Interviewer: What is the target, and where does the binder sit on it?

Designer: It is a bacterial DUF1801 domain-containing protein. The site spans strands and loops, with a tryptophan among lysines, arginines and other polar residues.

Interviewer: The target sequence is: MKINDSKENNLVSKKIQEYPEPVQNIANEIRSLIHEVARTEKLGPVQESLKWGEPSLSTGKGTPIRFDWKSKNPENFYLFFNCQTILVETFTAIYGDFLKTEGRRAVILNLREKFPKKIIRDCISMALRYHQIKHLRLLGA

The starting minibinder, of 69 residues, is: GLAALEAEFQKQFALLTPAQQAEFLAGQEEPLAAVLAKGGENFEKNYEEFMKKALDELFDYLDYVKRNQ

The two are predicted to dock like this:
């Protein structure tokens, strides 16, 4: 039964299909990683939606992860995190030179570079569990 | 508490233009009307949860606006 095959889930798929094929690949990998982390860490169902044109994925245990790609910055894929959290500054503290960030809100993936799956999985885990870990030093890392 | 959540939401929401307010409200995961329809015996709990989510969404929207200016 696909009761949760809502218009919002279809909208995220349709938005991803609008990206160029190389961008679709990274978007789908990130979407899959978010679901994998939620399942393996038992964080409950992943809610998918399109927020102001951007795919947004969340669990009840943390804050949303959003992503987007724009043709005016064709080599960059953006992961967005809520700027009221310490997520991005924690990512910078842990991963430093291995992760490009922008301010307190974005992780920037260069499409010409190898996708750093292990690092991105860690970032996803922290965001999806944020309410459980927000008081820990370096979010428990 | 709830009063603090409402105050912060009103403060941030008032900084948006009317067009931005409409855009934000159109993108909310759960509209207020749906919360009120469920709220009967559990209204206070449902409303507080609604306000927490709404404020989180508002901060995400403010970030979106800044990125697209």
């Amino acid at each position: 039964m696909k009761i949760n095959d809502s218009k919002e889930n279809n909208l995220v798929s349709k938005k991803i299909q609008e990206y160029p094929e190389p961008v679709q690949n990274i978007a789908n990998e990130i979407r899959s990683l978010i679901h994998e982390v939620a399942r393996t860490e038992k964080l409950g169902p992943v809610q998918e939606s399109l927020k102001w044109g951007e795919p947004s994925l969340s669990t009840g245990k943390g804050t949303p992860i959003r992503f987007d790609w724009k043709s005016k910055n064709p080599e960059n894929f953006y992961l967005f995190f809520n700027c009221q959290t310490i997520l991005v500054e924690t990512f910078t503290a842990i991963y430093g030179d291995f992760l490009k960030t922008e301010g307190r809100r974005a992780v920037i993936l260069n499409l010409r570079e190898k996708f750093p799956k292990k690092i991105i999985r860690d970032c996803i885990s922290m965001a999806l569990r944020y309410h459980q870990i927000k008081h820990l030093r370096l979010l428990g890392a | 508490g709830l009063a603090a959540l409402e105050a912060e939401f009103q403060k941030q929401f008032a900084l948006l233009t009317p067009a931005q307010q409409a855009e934000f409200l159109a993108g909310q995961e759960e509209p207020l009307a749906a919360v009120l329809a469920k709220g009967g015996e559990n209204f206070e709990k449902n409303y507080e949860e609604f306000m927490k989510k709404a404020l989180d969404e508002l901060f995400d929207y403010l970030d979106y606006v800044k990125r697209n200016q």

How do they meet?

Designer: Mostly through binder helix 3. Its Asp60, Tyr61 and Tyr64 gather around target Trp52, joined by Phe24 from helix 2. Binder Glu57, Asp63 and Arg67 form salt bridges with target Lys51, Arg105 and Glu54, respectively. All structures and outcomes here are computed predictions, plausible but unverified by measurement.

Interviewer: Does the binder's Asp60→Val variant bind more tightly or more loosely than the start, our first baseline?

Designer: More loosely, by prediction. Asp60 lies against target Trp52 and Arg66 and hydrogen-bonds to Asn82. Valine offers neither charge nor a side-chain hydrogen bond, which may be why the variant cannot be placed reliably.

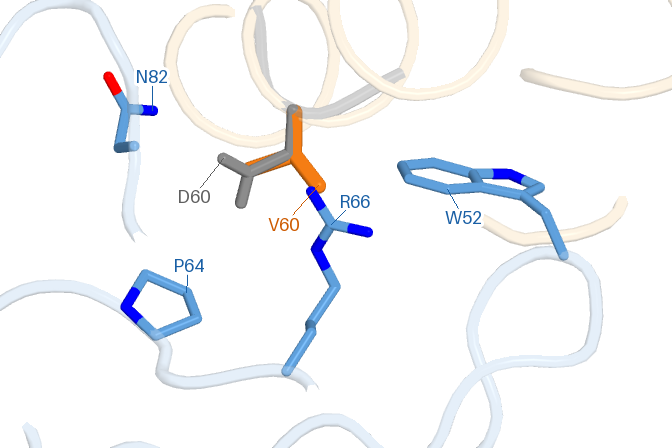
Asp60→Val overlaid on the earlier pose, with the old side chain gray, the new one orange, and target Trp52, Pro64, Arg66 and Asn82 blue. Each close-up shows one of several predicted models, with close polar atoms joined by dashes; only those that persist from model to model count as bonds in the text.

Interviewer: Is Glu23→Asp with Phe59→Glu worth it?

Designer: Probably not; binding is predicted to fall, and the pose is uncertain. Glu23 in helix 2 only grazes target Trp52, while Phe59 in helix 3 rests on target Gln84. Trading that ring for a charge could be costly, but the edits aren't separated.

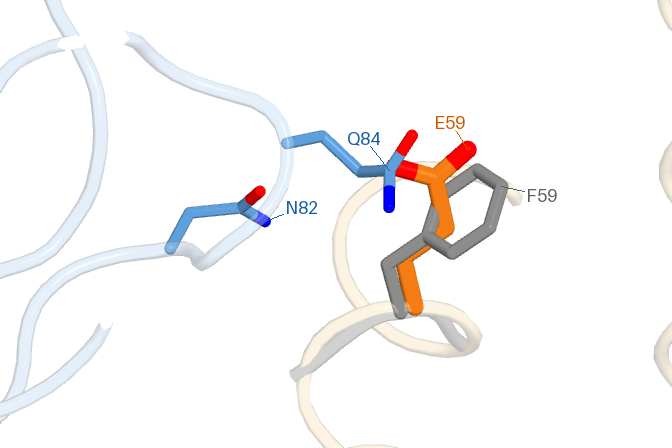
Phe59→Glu overlaid on the earlier pose, with target Asn82 and Gln84.

Interviewer: With Phe13→Leu and Asp56→Pro, does the binder hold on any differently?

Designer: Yes, its modelled hold weakens, with no clear docking position. Phe13 in helix 1 has no lasting target contact, but the backbone of Asp56 hydrogen-bonds to target Asn82. Proline might distort helix 3 there, though it isn't tried alone.

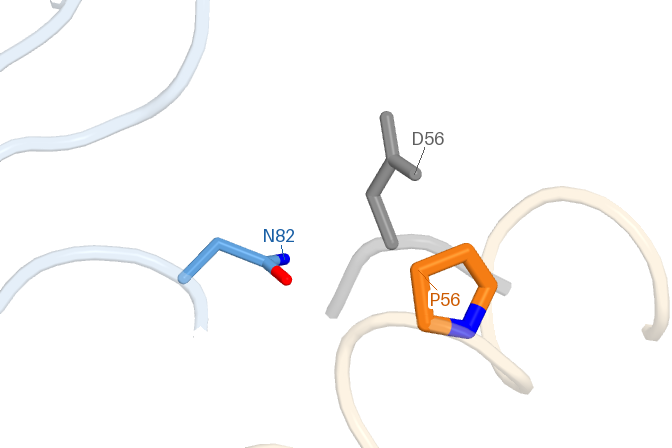
Asp56→Pro beside target Asn82.

Interviewer: Good or bad for binding: Phe24→Lys with Phe59→Leu?

Designer: Bad, in the prediction, and no dependable pose emerges. The binder gives up the rings that lie against target Trp52 and Gln84, and either loss could matter.

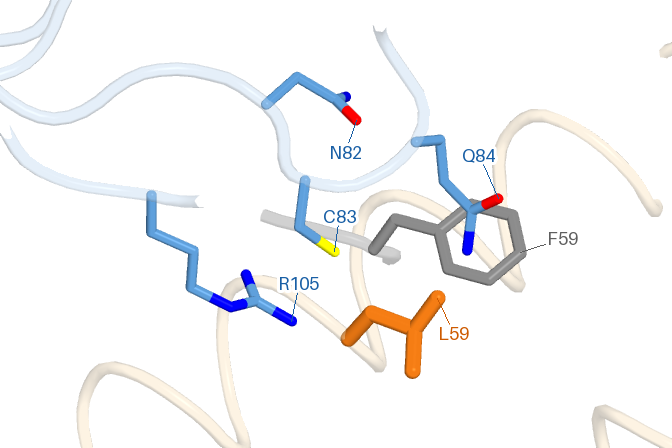
Phe59→Leu with target Asn82, Cys83, Gln84 and Arg105.

Interviewer: Is Phe59→Leu alone worse than the baseline?

Designer: Yes, predicted binding is worse, and the placement is again uncertain. Leucine is still hydrophobic, so target Gln84 may need the broad, flat face of a ring to rest against.

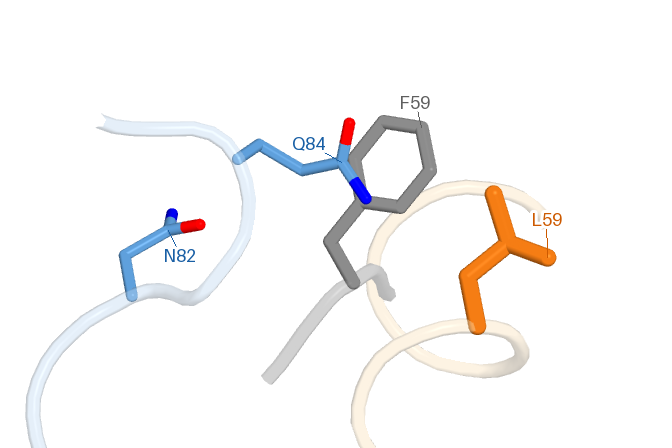
Phe59→Leu with target Asn82 and Gln84.

Interviewer: Does Asp63→Glu bind more tightly or more loosely?

Designer: Far more tightly, as computed, and it becomes the baseline. This helix 3 residue moves its salt bridge from target Arg105 to Arg104 and settles against Cys83. The extra methylene probably lets the same charge reach a better position. Elsewhere, binder Glu23 meets target Trp52, binder Glu57 pairs with target Arg66, and binder Asp60 hydrogen-bonds to the backbone of target Cys83. A repulsion between binder Arg67 and target Arg66 also disappears.

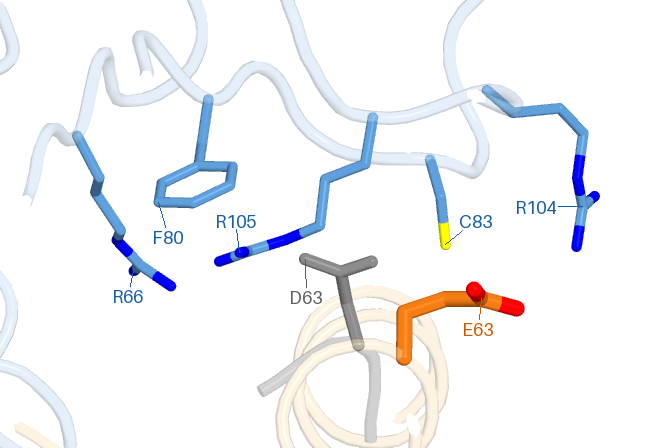
Asp63→Glu with target Arg66, Phe80, Cys83, Arg104 and Arg105.

Interviewer: Are Tyr61→Phe and Gln69→Phe worth making?

Designer: Probably not; a large drop in binding is predicted. Residue 61 still touches target Trp52 without its hydroxyl, although binder Glu23 no longer does. The binder's last residue loses a faint contact with target Lys72. These small shifts don't readily explain the drop or single out either edit.

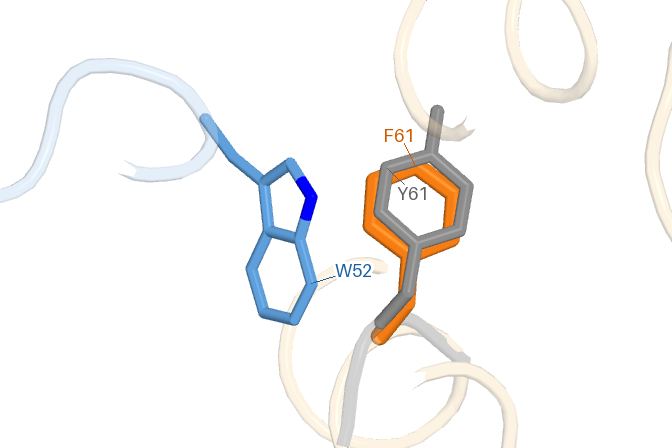
Tyr61→Phe beside target Trp52.

Interviewer: If we swap in Lys53→Arg, does the hold change?

Designer: Yes, it is expected to loosen. Neither side chain at this helix 3 position steadily contacts the target. Binder Gly27 loses its backbone hydrogen bond to target Lys51, but the link to the edit is unclear.

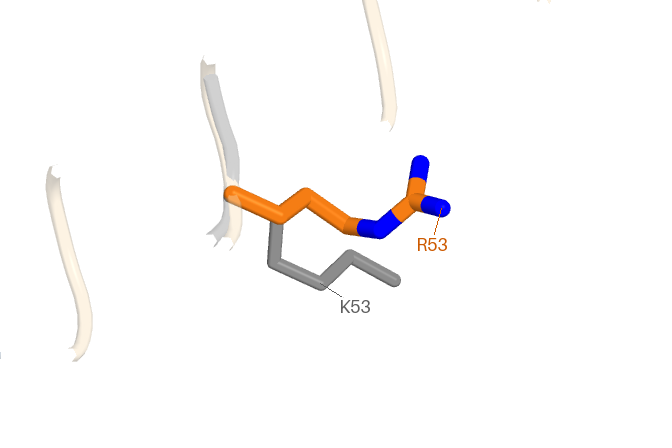
Lys53→Arg, with no target residue near enough to draw.

Interviewer: Is Arg67→Ala good or bad for binding?

Designer: Good, by prediction, so it carries forward. In the baseline, Arg67, near the end of helix 3, lies against target Tyr78 and Phe80 and pairs with Glu102. Alanine gives that up, but its backbone hydrogen-bonds to target Lys72. Binder Asn68 bonds to target Lys70, and binder Glu57 switches from target Arg66 to Lys51. Shedding a bulky positive residue plausibly suits this basic surface.

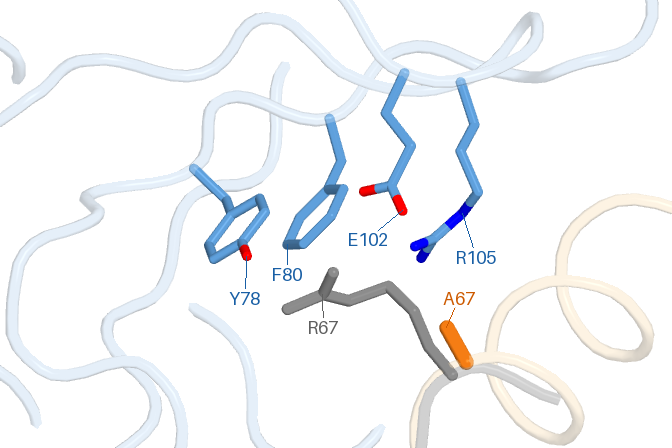
Arg67→Ala with target Tyr78, Phe80, Glu102 and Arg105.

Interviewer: Is Asp56→Leu worse than that baseline?

Designer: No, their computed binding is comparable, and Asp56 stays. Both residues touch target Gln84 and bond to Asn82 through the backbone, which probably explains the tolerance. Contacts elsewhere, mainly at binder Asp60, rearrange without a net benefit.

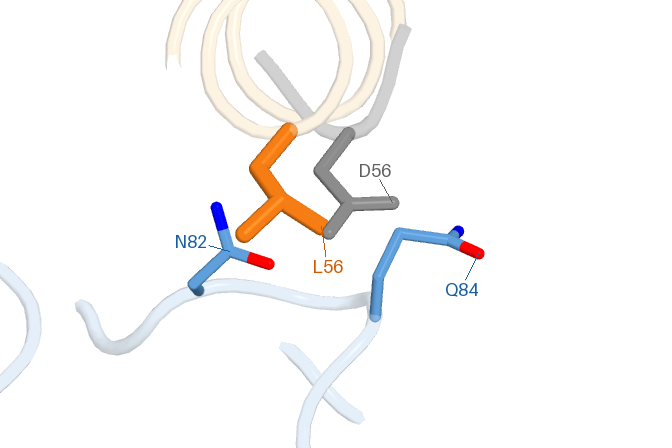
Asp56→Leu with target Asn82 and Gln84.

Interviewer: Tighter or looser with Phe13→Leu and Glu29→Ala?

Designer: Tighter, as modelled, and both join the baseline. Glu29 in helix 2 only brushes target Lys51, Ser58 and Pro64, and neither new residue has a lasting target contact. Binder Phe24 now meets target Trp52, and binder Asp60 trades packing against target Cys83 for a hydrogen bond to Asn82, while binder Asn68 loses its bond to target Lys70. The helices may sit slightly differently, but neither edit can be credited alone.

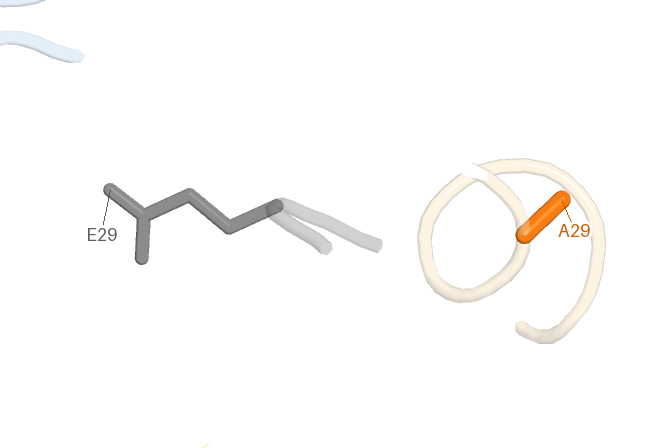
Glu29→Ala, with the old binder overlaid on the new pose and no target residue near enough to draw.

Interviewer: What about Tyr61→Glu with Asn68→Trp? Worth it?

Designer: Probably not; predicted binding falls steeply, leaving no trustworthy pose. One edit removes a ring from target Trp52, and the other adds bulk where the binder only skims target Lys70 and Lys72. Lost packing, crowding or both could be responsible.

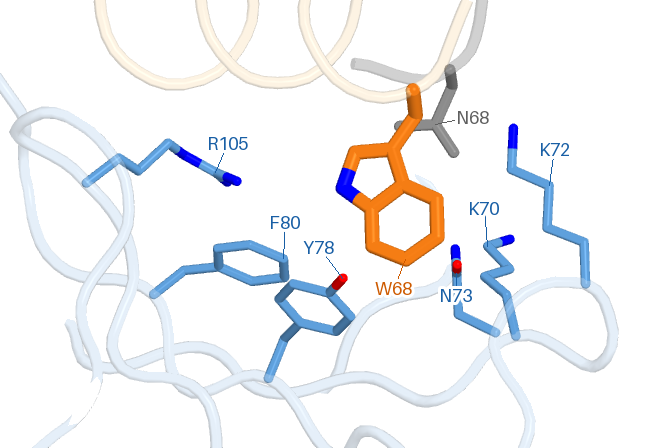
Asn68→Trp with target Lys70, Lys72, Asn73, Tyr78, Phe80 and Arg105.

Interviewer: Do Glu57→Met and Glu63→Trp alter the binder's hold?

Designer: Yes, it is predicted to be far weaker, and the binder's position is unresolved. Glu57 pairs with target Lys51 and touches Trp52, while Glu63 rests against target Cys83. Replacing both acids with hydrophobic residues probably fits this positive site poorly.

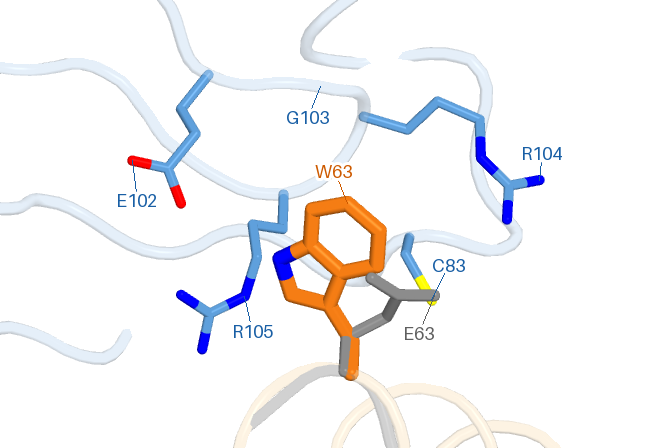
Glu63→Trp overlaid on the earlier pose, with target Cys83, Glu102, Gly103, Arg104 and Arg105.

Interviewer: Good or bad: Glu57→Tyr?

Designer: Very bad for computed binding. Tyrosine lies against target Pro64, abandoning the salt bridge to Lys51 and the packing against Lys51 and Trp52. A bulky, neutral ring apparently does neither of glutamate's jobs.

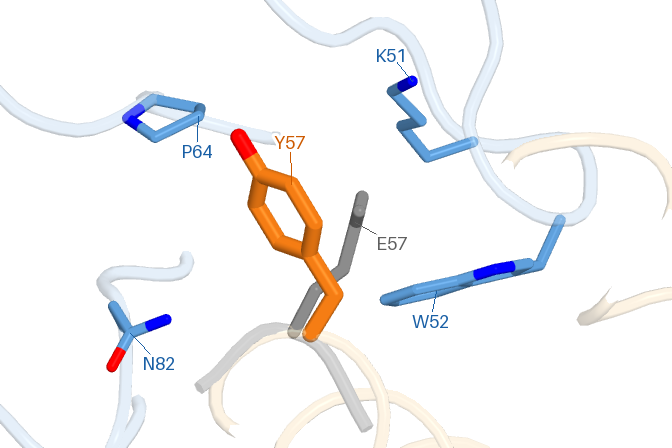
Glu57→Tyr with target Lys51, Trp52, Pro64 and Asn82.

Interviewer: Is Phe24→Trp with Tyr64→Asp worse than the baseline?

Designer: Yes, far worse in the prediction, and the binder docks differently. Residue 24 moves from target Trp52 to Gln84. Binder Tyr64 covers target Trp52 and Glu54 and hydrogen-bonds to the Trp52 backbone, whereas aspartate merely grazes target His131. Changing both partners of the tryptophan probably unseats the binder.

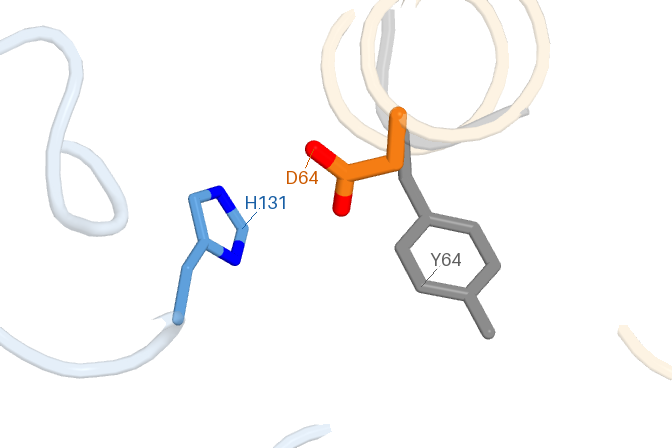
Tyr64→Asp near target His131, with the old binder overlaid on the new pose.

Interviewer: Do Asp56→Gly and Phe59→Met tighten or loosen binding?

Designer: They are predicted to loosen it greatly. The backbone bond to target Asn82 and the packing against Gln84 both survive, so the contacts don't explain it. Glycine may destabilize helix 3, or methionine may be a poor substitute for the ring.

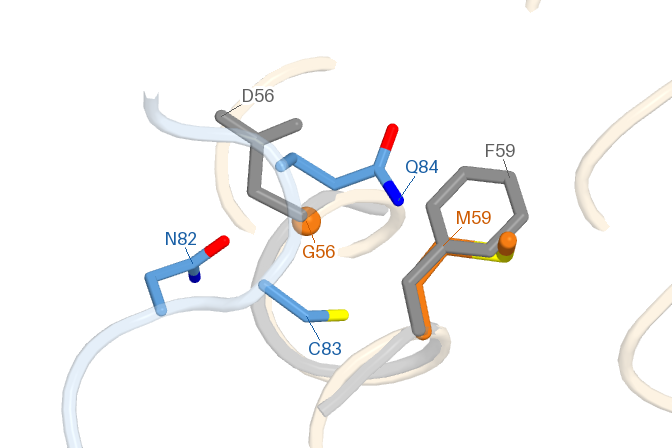
Asp56→Gly and Phe59→Met with target Asn82, Cys83 and Gln84.

Interviewer: Is Glu57→Leu worthwhile?

Designer: Probably not; binding is expected to fall. Leucine keeps the packing against target Lys51 and Trp52 but cannot form the salt bridge, suggesting that the charge matters. Binder Glu23 also leaves target Trp52, and binder Tyr64 and Ala67 lose their hydrogen bonds to the target.

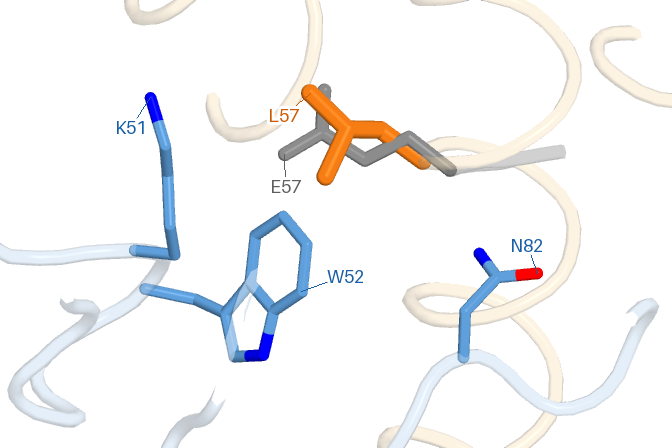
Glu57→Leu with target Lys51, Trp52 and Asn82.

Interviewer: Does the Asn68→Asp variant hold on any differently?

Designer: Not really; modelled binding is about the same, so the baseline stands. Asparagine skims target Lys70 and Lys72, and aspartate only Lys72. The added charge forms no salt bridge and seems too peripheral to help.

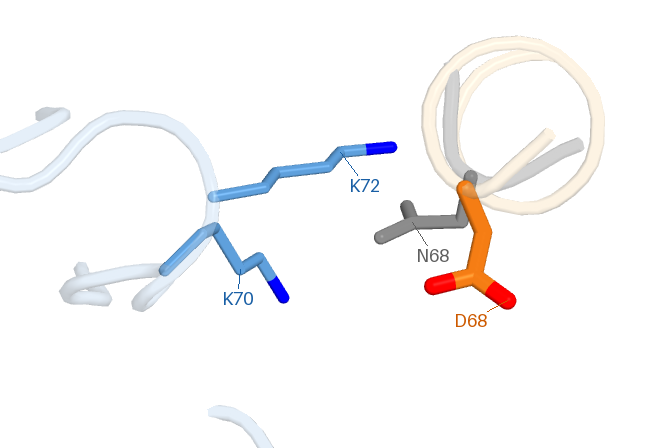
Asn68→Asp with target Lys70 and Lys72.

Interviewer: Which design comes out best overall?

Designer: The one carrying Phe13→Leu, Glu29→Ala, Asp63→Glu and Arg67→Ala. It is predicted to bind far better than the start, with a confidently modelled interface.

Its sequence is: GLAALEAEFQKQLALLTPAQQAEFLAGQAEPLAAVLAKGGENFEKNYEEFMKKALDELFDYLEYVKANQ

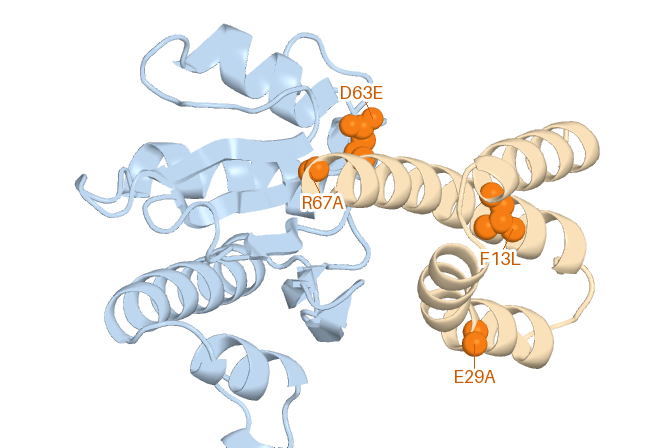
The whole final complex, with the target pale blue, the binder pale orange, and side chains that differ from the start as orange spheres.

Interviewer: So what does this target want from a binder?

Designer: The predictions favor aromatic packing around target Trp52, supplied by binder Phe24, Tyr61 and Tyr64, although those positions are only edited alongside others. They also favor a ring at binder position 59 against target Gln84, where leucine falls short.

Along helix 3, they favor well-placed acids. Binder Glu57 pairs with target Lys51, and binder Asp60 engages target Arg66, Asn82 and the Cys83 backbone. At binder position 63, beside target Cys83, glutamate does much better than aspartate. Alanine is preferred to arginine at binder position 67, and the binder's Leu13 and Ala29 help as a pair, seemingly indirectly. Binder position 56 bonds through its backbone and accepts either aspartate or leucine.

The predictions argue against hydrophobic replacements for binder Glu57 or Asp60. Less certainly, because those edits come in pairs, they also discourage charges in place of the interface rings, and proline or glycine at position 56 within the binding helix.